# Nanobody variants against a bAvd-like protein

The target is a bAvd-like domain-containing protein from Halomonadaceae.

Target sequence: MKEAPKRVQPLAIVERYDQAVAYLYPIIQNIPRRHGRYRDKLLDALFAVPGLIYTAAKSNQVSRIYHADAALAELRWLLRFAAAPAQKLITTHQHETASIHLAEVGKMVGAWINAKR

Starting nanobody, numbered sequentially along the chain: QVQLQESGGGLVQPGGSLRLSCAASGSDSSPYIMGWYRQDPGKGRELVALIIGWGILNYAGSVKGRFTISRDNAKNTVYLEMSSLKPEDTAVYYCNAGDFSRGKRFLQFWGQGTQVTVSS

Predicted complex (target, then binder):
Amino acid sequence: MKEAPKRVQPLAIVERYDQAVAYLYPIIQNIPRRHGRYRDKLLDALFAVPGLIYTAAKSNQVSRIYHADAALAELRWLLRFAAAPAQKLITTHQHETASIHLAEVGKMVGAWINAKR
Amino acid sequence: QVQLQESGGGLVQPGGSLRLSCAASGSDSSPYIMGWYRQDPGKGRELVALIIGWGILNYAGSVKGRFTISRDNAKNTVYLEMSSLKPEDTAVYYCNAGDFSRGKRFLQFWGQGTQVTVSS
């Protein structure tokens, strides 16, 4: 009975992503200074996603949507590595919660790609 | 380069109220993320409240219901309305702003801090 979206709205994807940022930003800020290069890479990856979504929306090219999807995958990999037992830069719970946020964003990006095929 | 200036700290009795302000200068637009952290001596900075993008809010559990963050984009200023203040809210409060730039690099900035003291 639920109506299927007639079109994907990139602003809605960014608004959903803002919730992931709200969760992740203070967590990443707490990564110790001795891991500062890794913290900075996480911050760069976190903030790269909205710009790529807006770029994809302005270009109207599906290849640009794939770039945003790839950036999301990189962020998810970096977070998984940060949570790994050898690093423990973030907790398992924090990684699980972040993964829920990012999976929801990933579903929206996937729907956007499908709409452009 | 963005510069952040906090104001509004001070000494207040338990149960009292304060309003912190943080003005951002040196930017053409409001930063994507702005917020407040606080720090006890000898400890790391802890999140108090964030405002992100179009108004997504995140509060520390210890301040939910007592503190309200808001933003005036015309003035590039973020506010923290603090009420029902407790002695455990005593800290230096730091403003933080973060934004992505045209170079796709994350940029973040910190203020110098403002002292809030809650004591009887």

Every structure and binding effect described here is a computational prediction, not a measurement.

1. The first variant swaps the binder's glycine 53 to asparagine, in CDR2, and is predicted to bind about as well as the starting design. Gly53 only grazes the target's Asp18, and asparagine finds no lasting partner. Nearby contacts shift, but the added amide seems to offer nothing. The starting design stays the best so far.

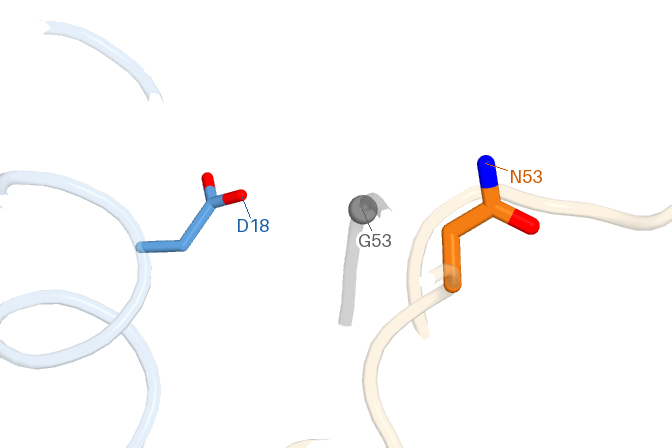
Glycine 53 to asparagine near the target's Asp18, with the old side chain gray, the new one orange and target residues blue. The close-ups each come from a single predicted structure, whose polar contacts are dashed; the text goes by what most predictions agree on, which may be fewer bonds.

2. With tyrosine 32 to arginine in CDR1 and asparagine 96 to tyrosine in CDR3, my reading of the prediction is that binding weakens. The binder's Tyr32 hydrogen-bonds to the target's Asp18 and leans on Phe47, while its Asn96 hydrogen-bonds to the target's Tyr25. The variant has no reliable pose, and either swap could be responsible.

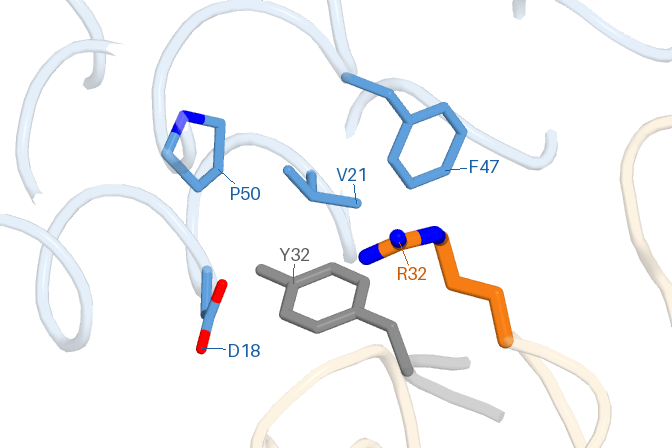
Tyrosine 32 to arginine, with the target's Asp18, Val21, Phe47 and Pro50.

3. In the calculations, tyrosine 32 to histidine appears neutral for binding, and it is not kept. Histidine preserves the hydrogen bond and packing with the target's Asp18 but loses contact with Phe47. A smaller ring that can still donate a hydrogen bond is apparently enough here.

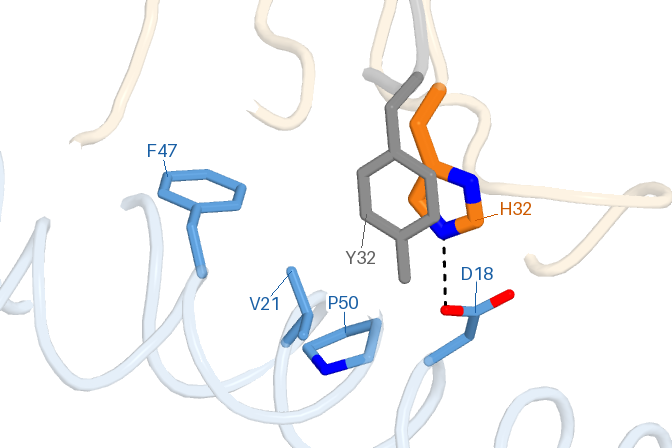
Tyrosine 32 to histidine, with the target's Asp18, Val21, Phe47 and Pro50.

4. Following asparagine 58 to threonine in CDR2 and glycine 98 to lysine in CDR3, the modelled complex shows impaired binding. Asn58 had hydrogen-bonded to the backbone of the target's Ala22, and Gly98 just brushed the target's Tyr25. A long, charged lysine may not fit there, but the pose is uncertain and the swaps cannot be separated.

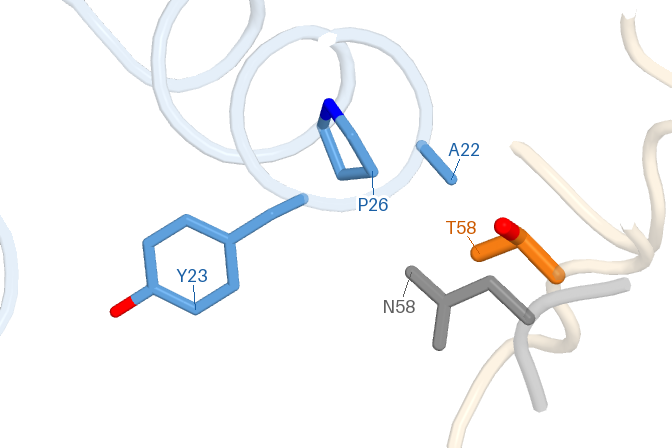
Asparagine 58 to threonine, with the target's Ala22, Tyr23 and Pro26.

5. Next to the best design so far, the asparagine 96 to glycine variant is predicted to bind worse. Glycine removes the side chain that rests against the target's Tyr25 and hydrogen-bonds to it, and may also loosen the base of CDR3. No dependable pose emerges, but this lone swap suggests that Asn96 matters.

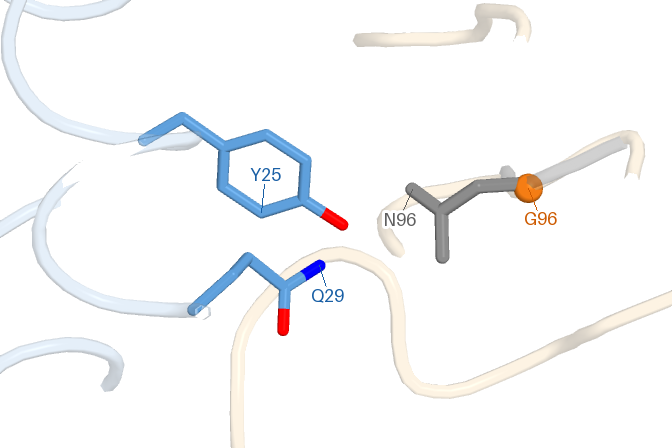
Asparagine 96 to glycine, laid onto the earlier design's pose, with the target's Tyr25 and Gln29.

6. My guess from the model is that arginine 105 to glycine, in CDR3, leaves binding about unchanged. The salt bridge to the target's Asp44 disappears, and the binder's Phe106 loses its contacts with Tyr25 and Leu43 and its backbone hydrogen bond to Asp44. Surface salt bridges often contribute little, though the tolerance of the other losses is unexplained. Arg105 stays.

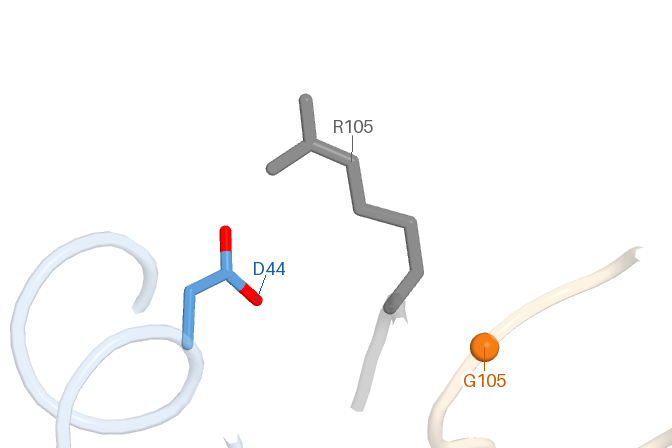
Arginine 105 to glycine, with the target's Asp44.

7. As computed, asparagine 58 to isoleucine seems to make little difference to binding. Isoleucine trades the backbone hydrogen bond for nonpolar contact with the same target residue, Ala22, while the binder's Leu50 slips off the target's Pro26. That hydrogen bond therefore looks replaceable, but with no gain the swap is set aside.

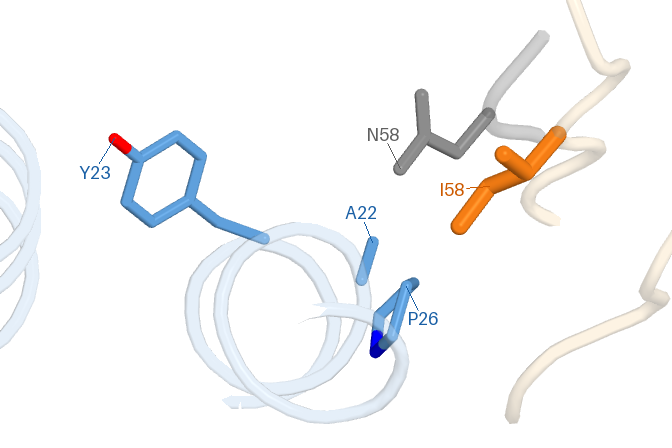
Asparagine 58 to isoleucine, with the target's Ala22, Tyr23 and Pro26.

8. After leucine 50 to proline in CDR2 and glycine 98 to leucine, predicted binding falls. The binder's Leu50 had covered the target's Tyr25 and Pro26. Proline could distort its strand, and leucine at 98 could crowd Tyr25. Without a trustworthy pose, both remain possibilities.

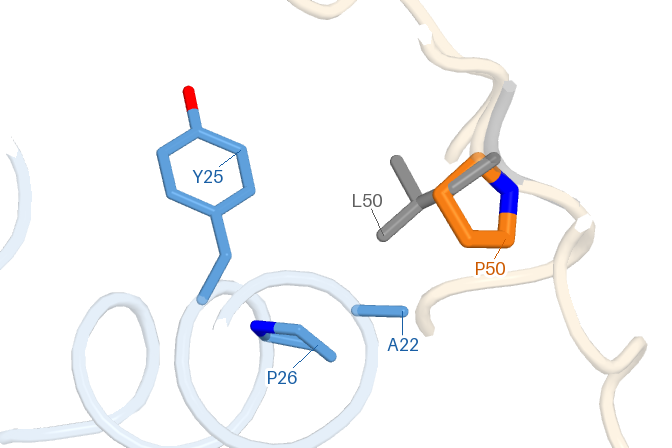
Leucine 50 to proline, laid onto the earlier design's pose, with the target's Ala22, Tyr25 and Pro26.

9. Against the best design so far, the variant with tyrosine 32 to phenylalanine and phenylalanine 106 to isoleucine is expected to bind worse. One swap removes the hydroxyl available to the target's Asp18. The other removes a ring lying against the target's Tyr25, Leu43 and Phe47. Either loss could matter, and the model settles on no clear pose.

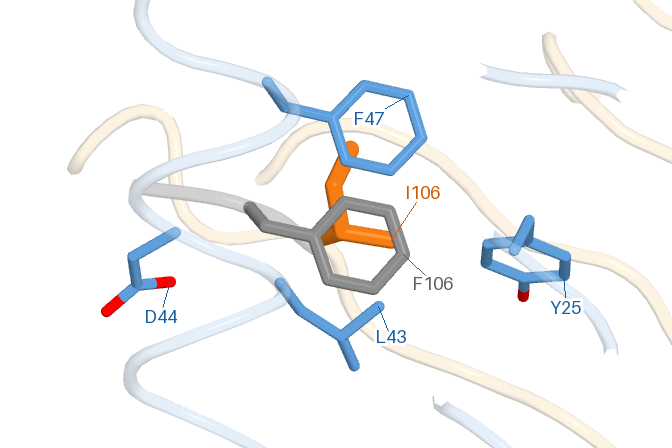
Phenylalanine 106 to isoleucine, with the target's Tyr25, Leu43, Asp44 and Phe47.

10. I take the prediction for leucine 50 to lysine with glycine 53 to glutamate to mean weaker binding. Lysine would bring a charge to the largely nonpolar patch at the target's Tyr25 and Pro26, and glutamate would sit near the like-charged Asp18. Both seem unfavorable, though there is no reliable pose to check.

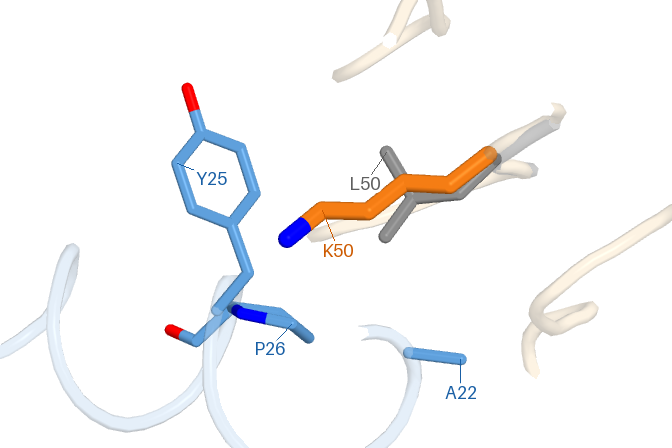
Leucine 50 to lysine, laid onto the earlier design's pose, with the target's Ala22, Tyr25 and Pro26.

11. In the calculations, leucine 50 to isoleucine with asparagine 96 to phenylalanine appears to compromise binding. Both original residues touch the target's Tyr25, and the variant cannot be placed with confidence. Given variant 5, I suspect the loss of Asn96, although isoleucine's different branching could contribute.

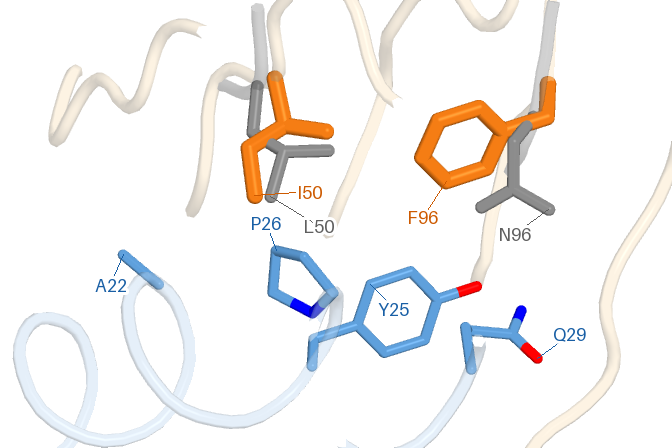
Leucine 50 to isoleucine and asparagine 96 to phenylalanine, with the target's Ala22, Tyr25, Pro26 and Gln29.

12. Following arginine 105 to phenylalanine, the complex shows poorer predicted binding. Losing the salt bridge to the target's Asp44 is unlikely to be the whole reason, since glycine was tolerated. Perhaps a rigid, nonpolar ring suits this acidic neighbor badly or disturbs the loop; the pose is too uncertain to say.

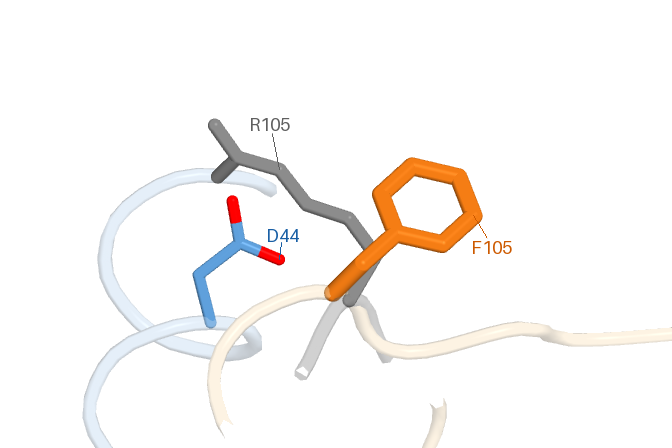
Arginine 105 to phenylalanine, with the target's Asp44.

13. Compared with the best design so far, the phenylalanine 106 to leucine variant binds worse in the model. Leucine is still hydrophobic, but lacks the flat face that Phe106 presents to the target's Tyr25, Leu43 and Phe47. No convincing pose results. I infer a preference for an aromatic ring, which also fits variant 9.

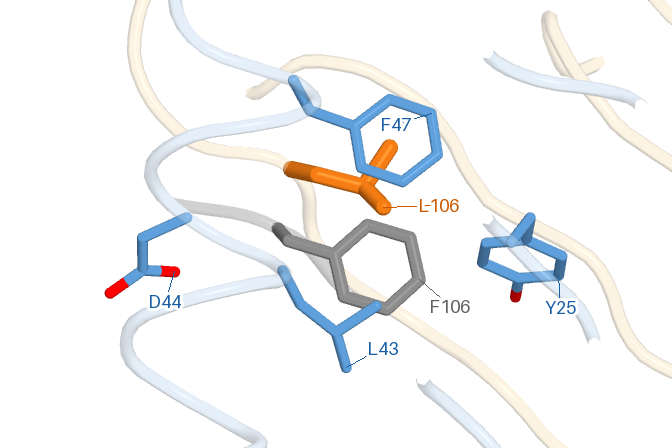
Phenylalanine 106 to leucine, with the target's Tyr25, Leu43, Asp44 and Phe47.

14. My reading is that tryptophan 54 to phenylalanine, in CDR2, leaves predicted binding much the same. Tryptophan touches the target's Leu11 and Glu15, whereas the smaller ring holds no steady contact. This packing seems to be worth little. Nothing has yet displaced the starting design.

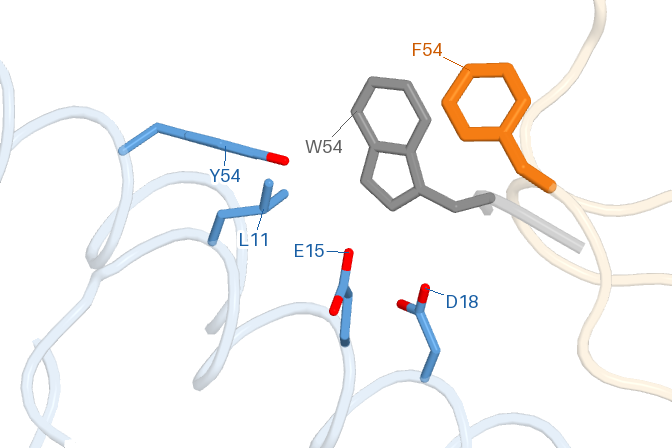
Tryptophan 54 to phenylalanine, with the target's Leu11, Glu15, Asp18 and Tyr54.

15. As computed, glycine 55 to arginine in CDR2 with phenylalanine 100 to methionine in CDR3 appears to boost binding. Gly55 had no stable contact, but arginine forms a salt bridge with the target's Glu15, which the binder's Trp54 no longer touches. Flexible methionine keeps the contact with the target's Phe47 and also reaches Ala48. Either could supply the gain, and both carry forward in the new best design.

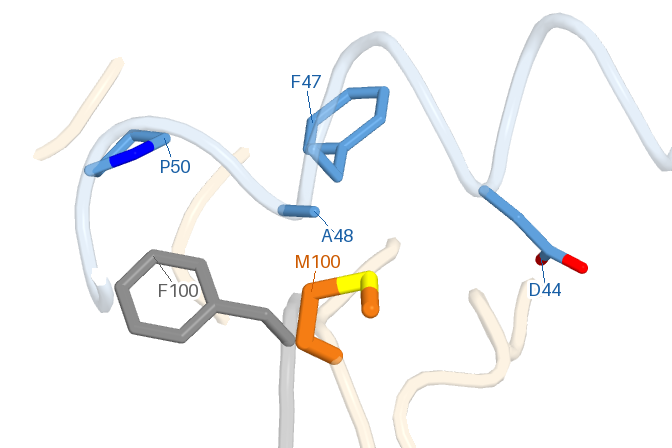
Phenylalanine 100 to methionine, with the target's Asp44, Phe47, Ala48 and Pro50.

16. After isoleucine 52 to valine in CDR2 and asparagine 96 to threonine, the modelled complex shows severely impaired binding and no dependable pose. Ile52 had sat against the target's Asp18, Val21 and Ala22. Threonine is polar but shorter than asparagine, and may miss the hydrogen bond to the target's Tyr25. This pair alone cannot assign the blame.

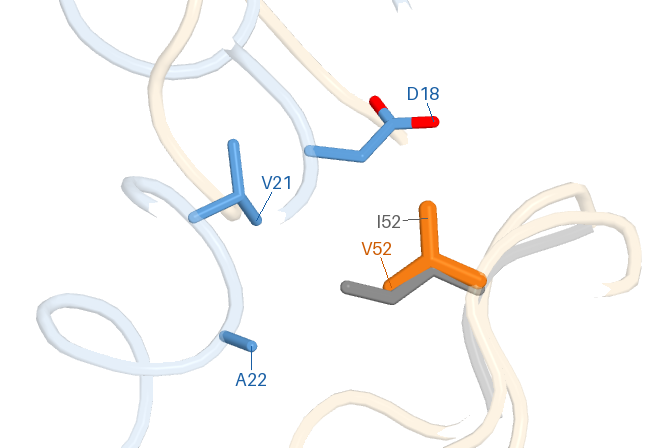
Isoleucine 52 to valine, laid onto the earlier design's pose, with the target's Asp18, Val21 and Ala22.

17. Next to the best design so far, the isoleucine 56 to threonine variant is predicted to bind far better, and it takes over. In CDR2, Ile56 was touching only the target's Asp18; threonine touches Gln19 as well. The binder's Tyr32 also gains contact with the target's Val21 and Pro50. A small polar side chain probably suits these polar neighbors and lets the binder sit closer, though no new hydrogen bond appears.

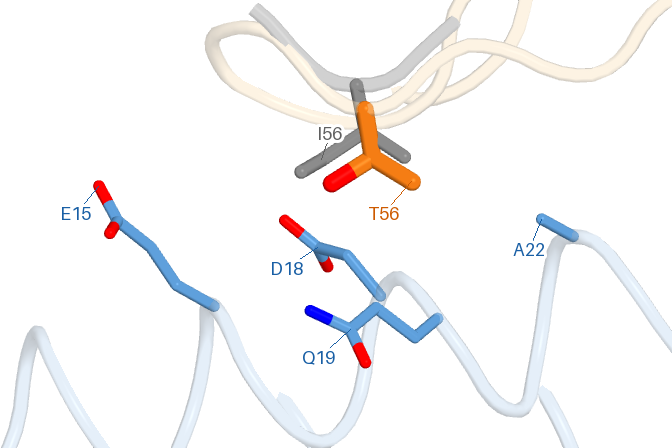
Isoleucine 56 to threonine, with the target's Glu15, Asp18, Gln19 and Ala22.

18. I read the prediction for isoleucine 52 to valine, now on its own, as stronger binding, and the swap is kept. Valine touches the same target residues, Asp18, Val21 and Ala22, so the contacts do not explain the gain. The result points toward Thr96 as the trouble in variant 16, although that variant also lacked Thr56.

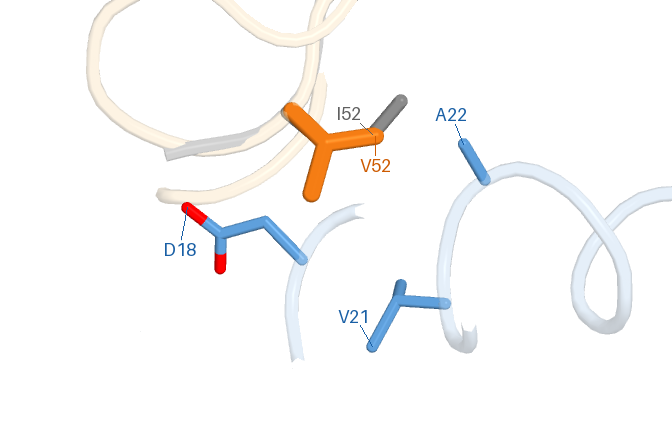
Isoleucine 52 to valine, with the target's Asp18, Val21 and Ala22.

19. In the calculations, asparagine 96 to tyrosine appears to compromise binding severely, and it is dropped. Tyrosine still touches and hydrogen-bonds to the target's Tyr25. However, the binder's Leu50 loses Tyr25, its Tyr32 loses Pro50, and its Arg105 loses the salt bridge to Asp44. The large ring probably pushes the surfaces apart, so position 96 seems to need the right size as well as a hydrogen bond.

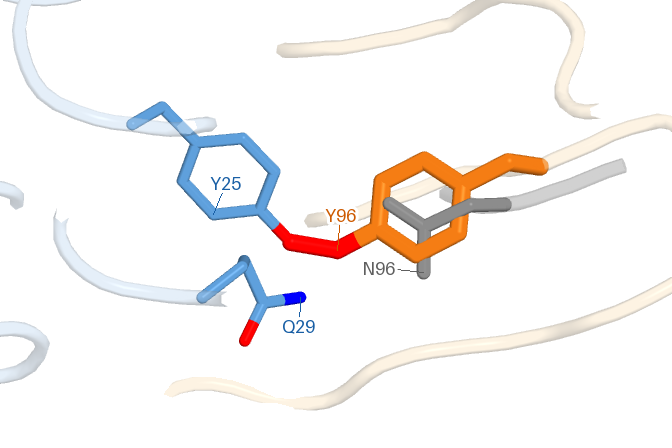
Asparagine 96 to tyrosine, with the target's Tyr25 and Gln29.

The best design overall is variant 18, carrying Val52, Arg55, Thr56 and Met100. It has a confidently modelled interface and is predicted to bind far better than the starting nanobody.

Final sequence: QVQLQESGGGLVQPGGSLRLSCAASGSDSSPYIMGWYRQDPGKGRELVALIVGWRTLNYAGSVKGRFTISRDNAKNTVYLEMSSLKPEDTAVYYCNAGDMSRGKRFLQFWGQGTQVTVSS

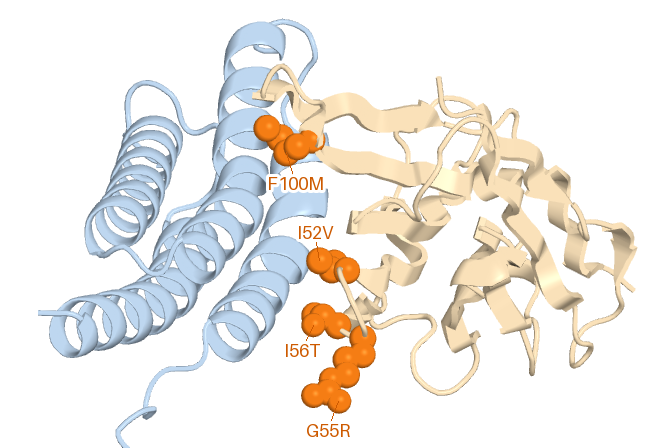
The final complex, with the target pale blue, the binder pale orange and the side chains that differ from the start as orange spheres.

The predictions favor a binder that fits closely around the target's Tyr25 and Phe47. Asparagine suits binder position 96, since every variant replacing it fared worse, and position 106 seems to want an aromatic ring. Leu50, Ile33 and Gln108 also meet the target's Tyr25, though none was swapped alone. At 32, tyrosine or histidine supplies a hydrogen bond to the target's Asp18.

Along the target's helix from Glu15 to Ala22, the models prefer compact side chains: polar threonine at binder position 56 and nonpolar valine at 52. Arginine at 55, facing the target's Glu15, and methionine at 100, against its Phe47 and Ala48, are favored as a pair. Binder positions 53, 54 and 58 each tolerate a swap.

The predictions argue against shrinking or enlarging Asn96, an aliphatic residue at 106 and phenylalanine at 105. More tentatively, because these swaps came only in pairs, they discourage proline or charge at 50, glutamate at 53 and bulk at 98.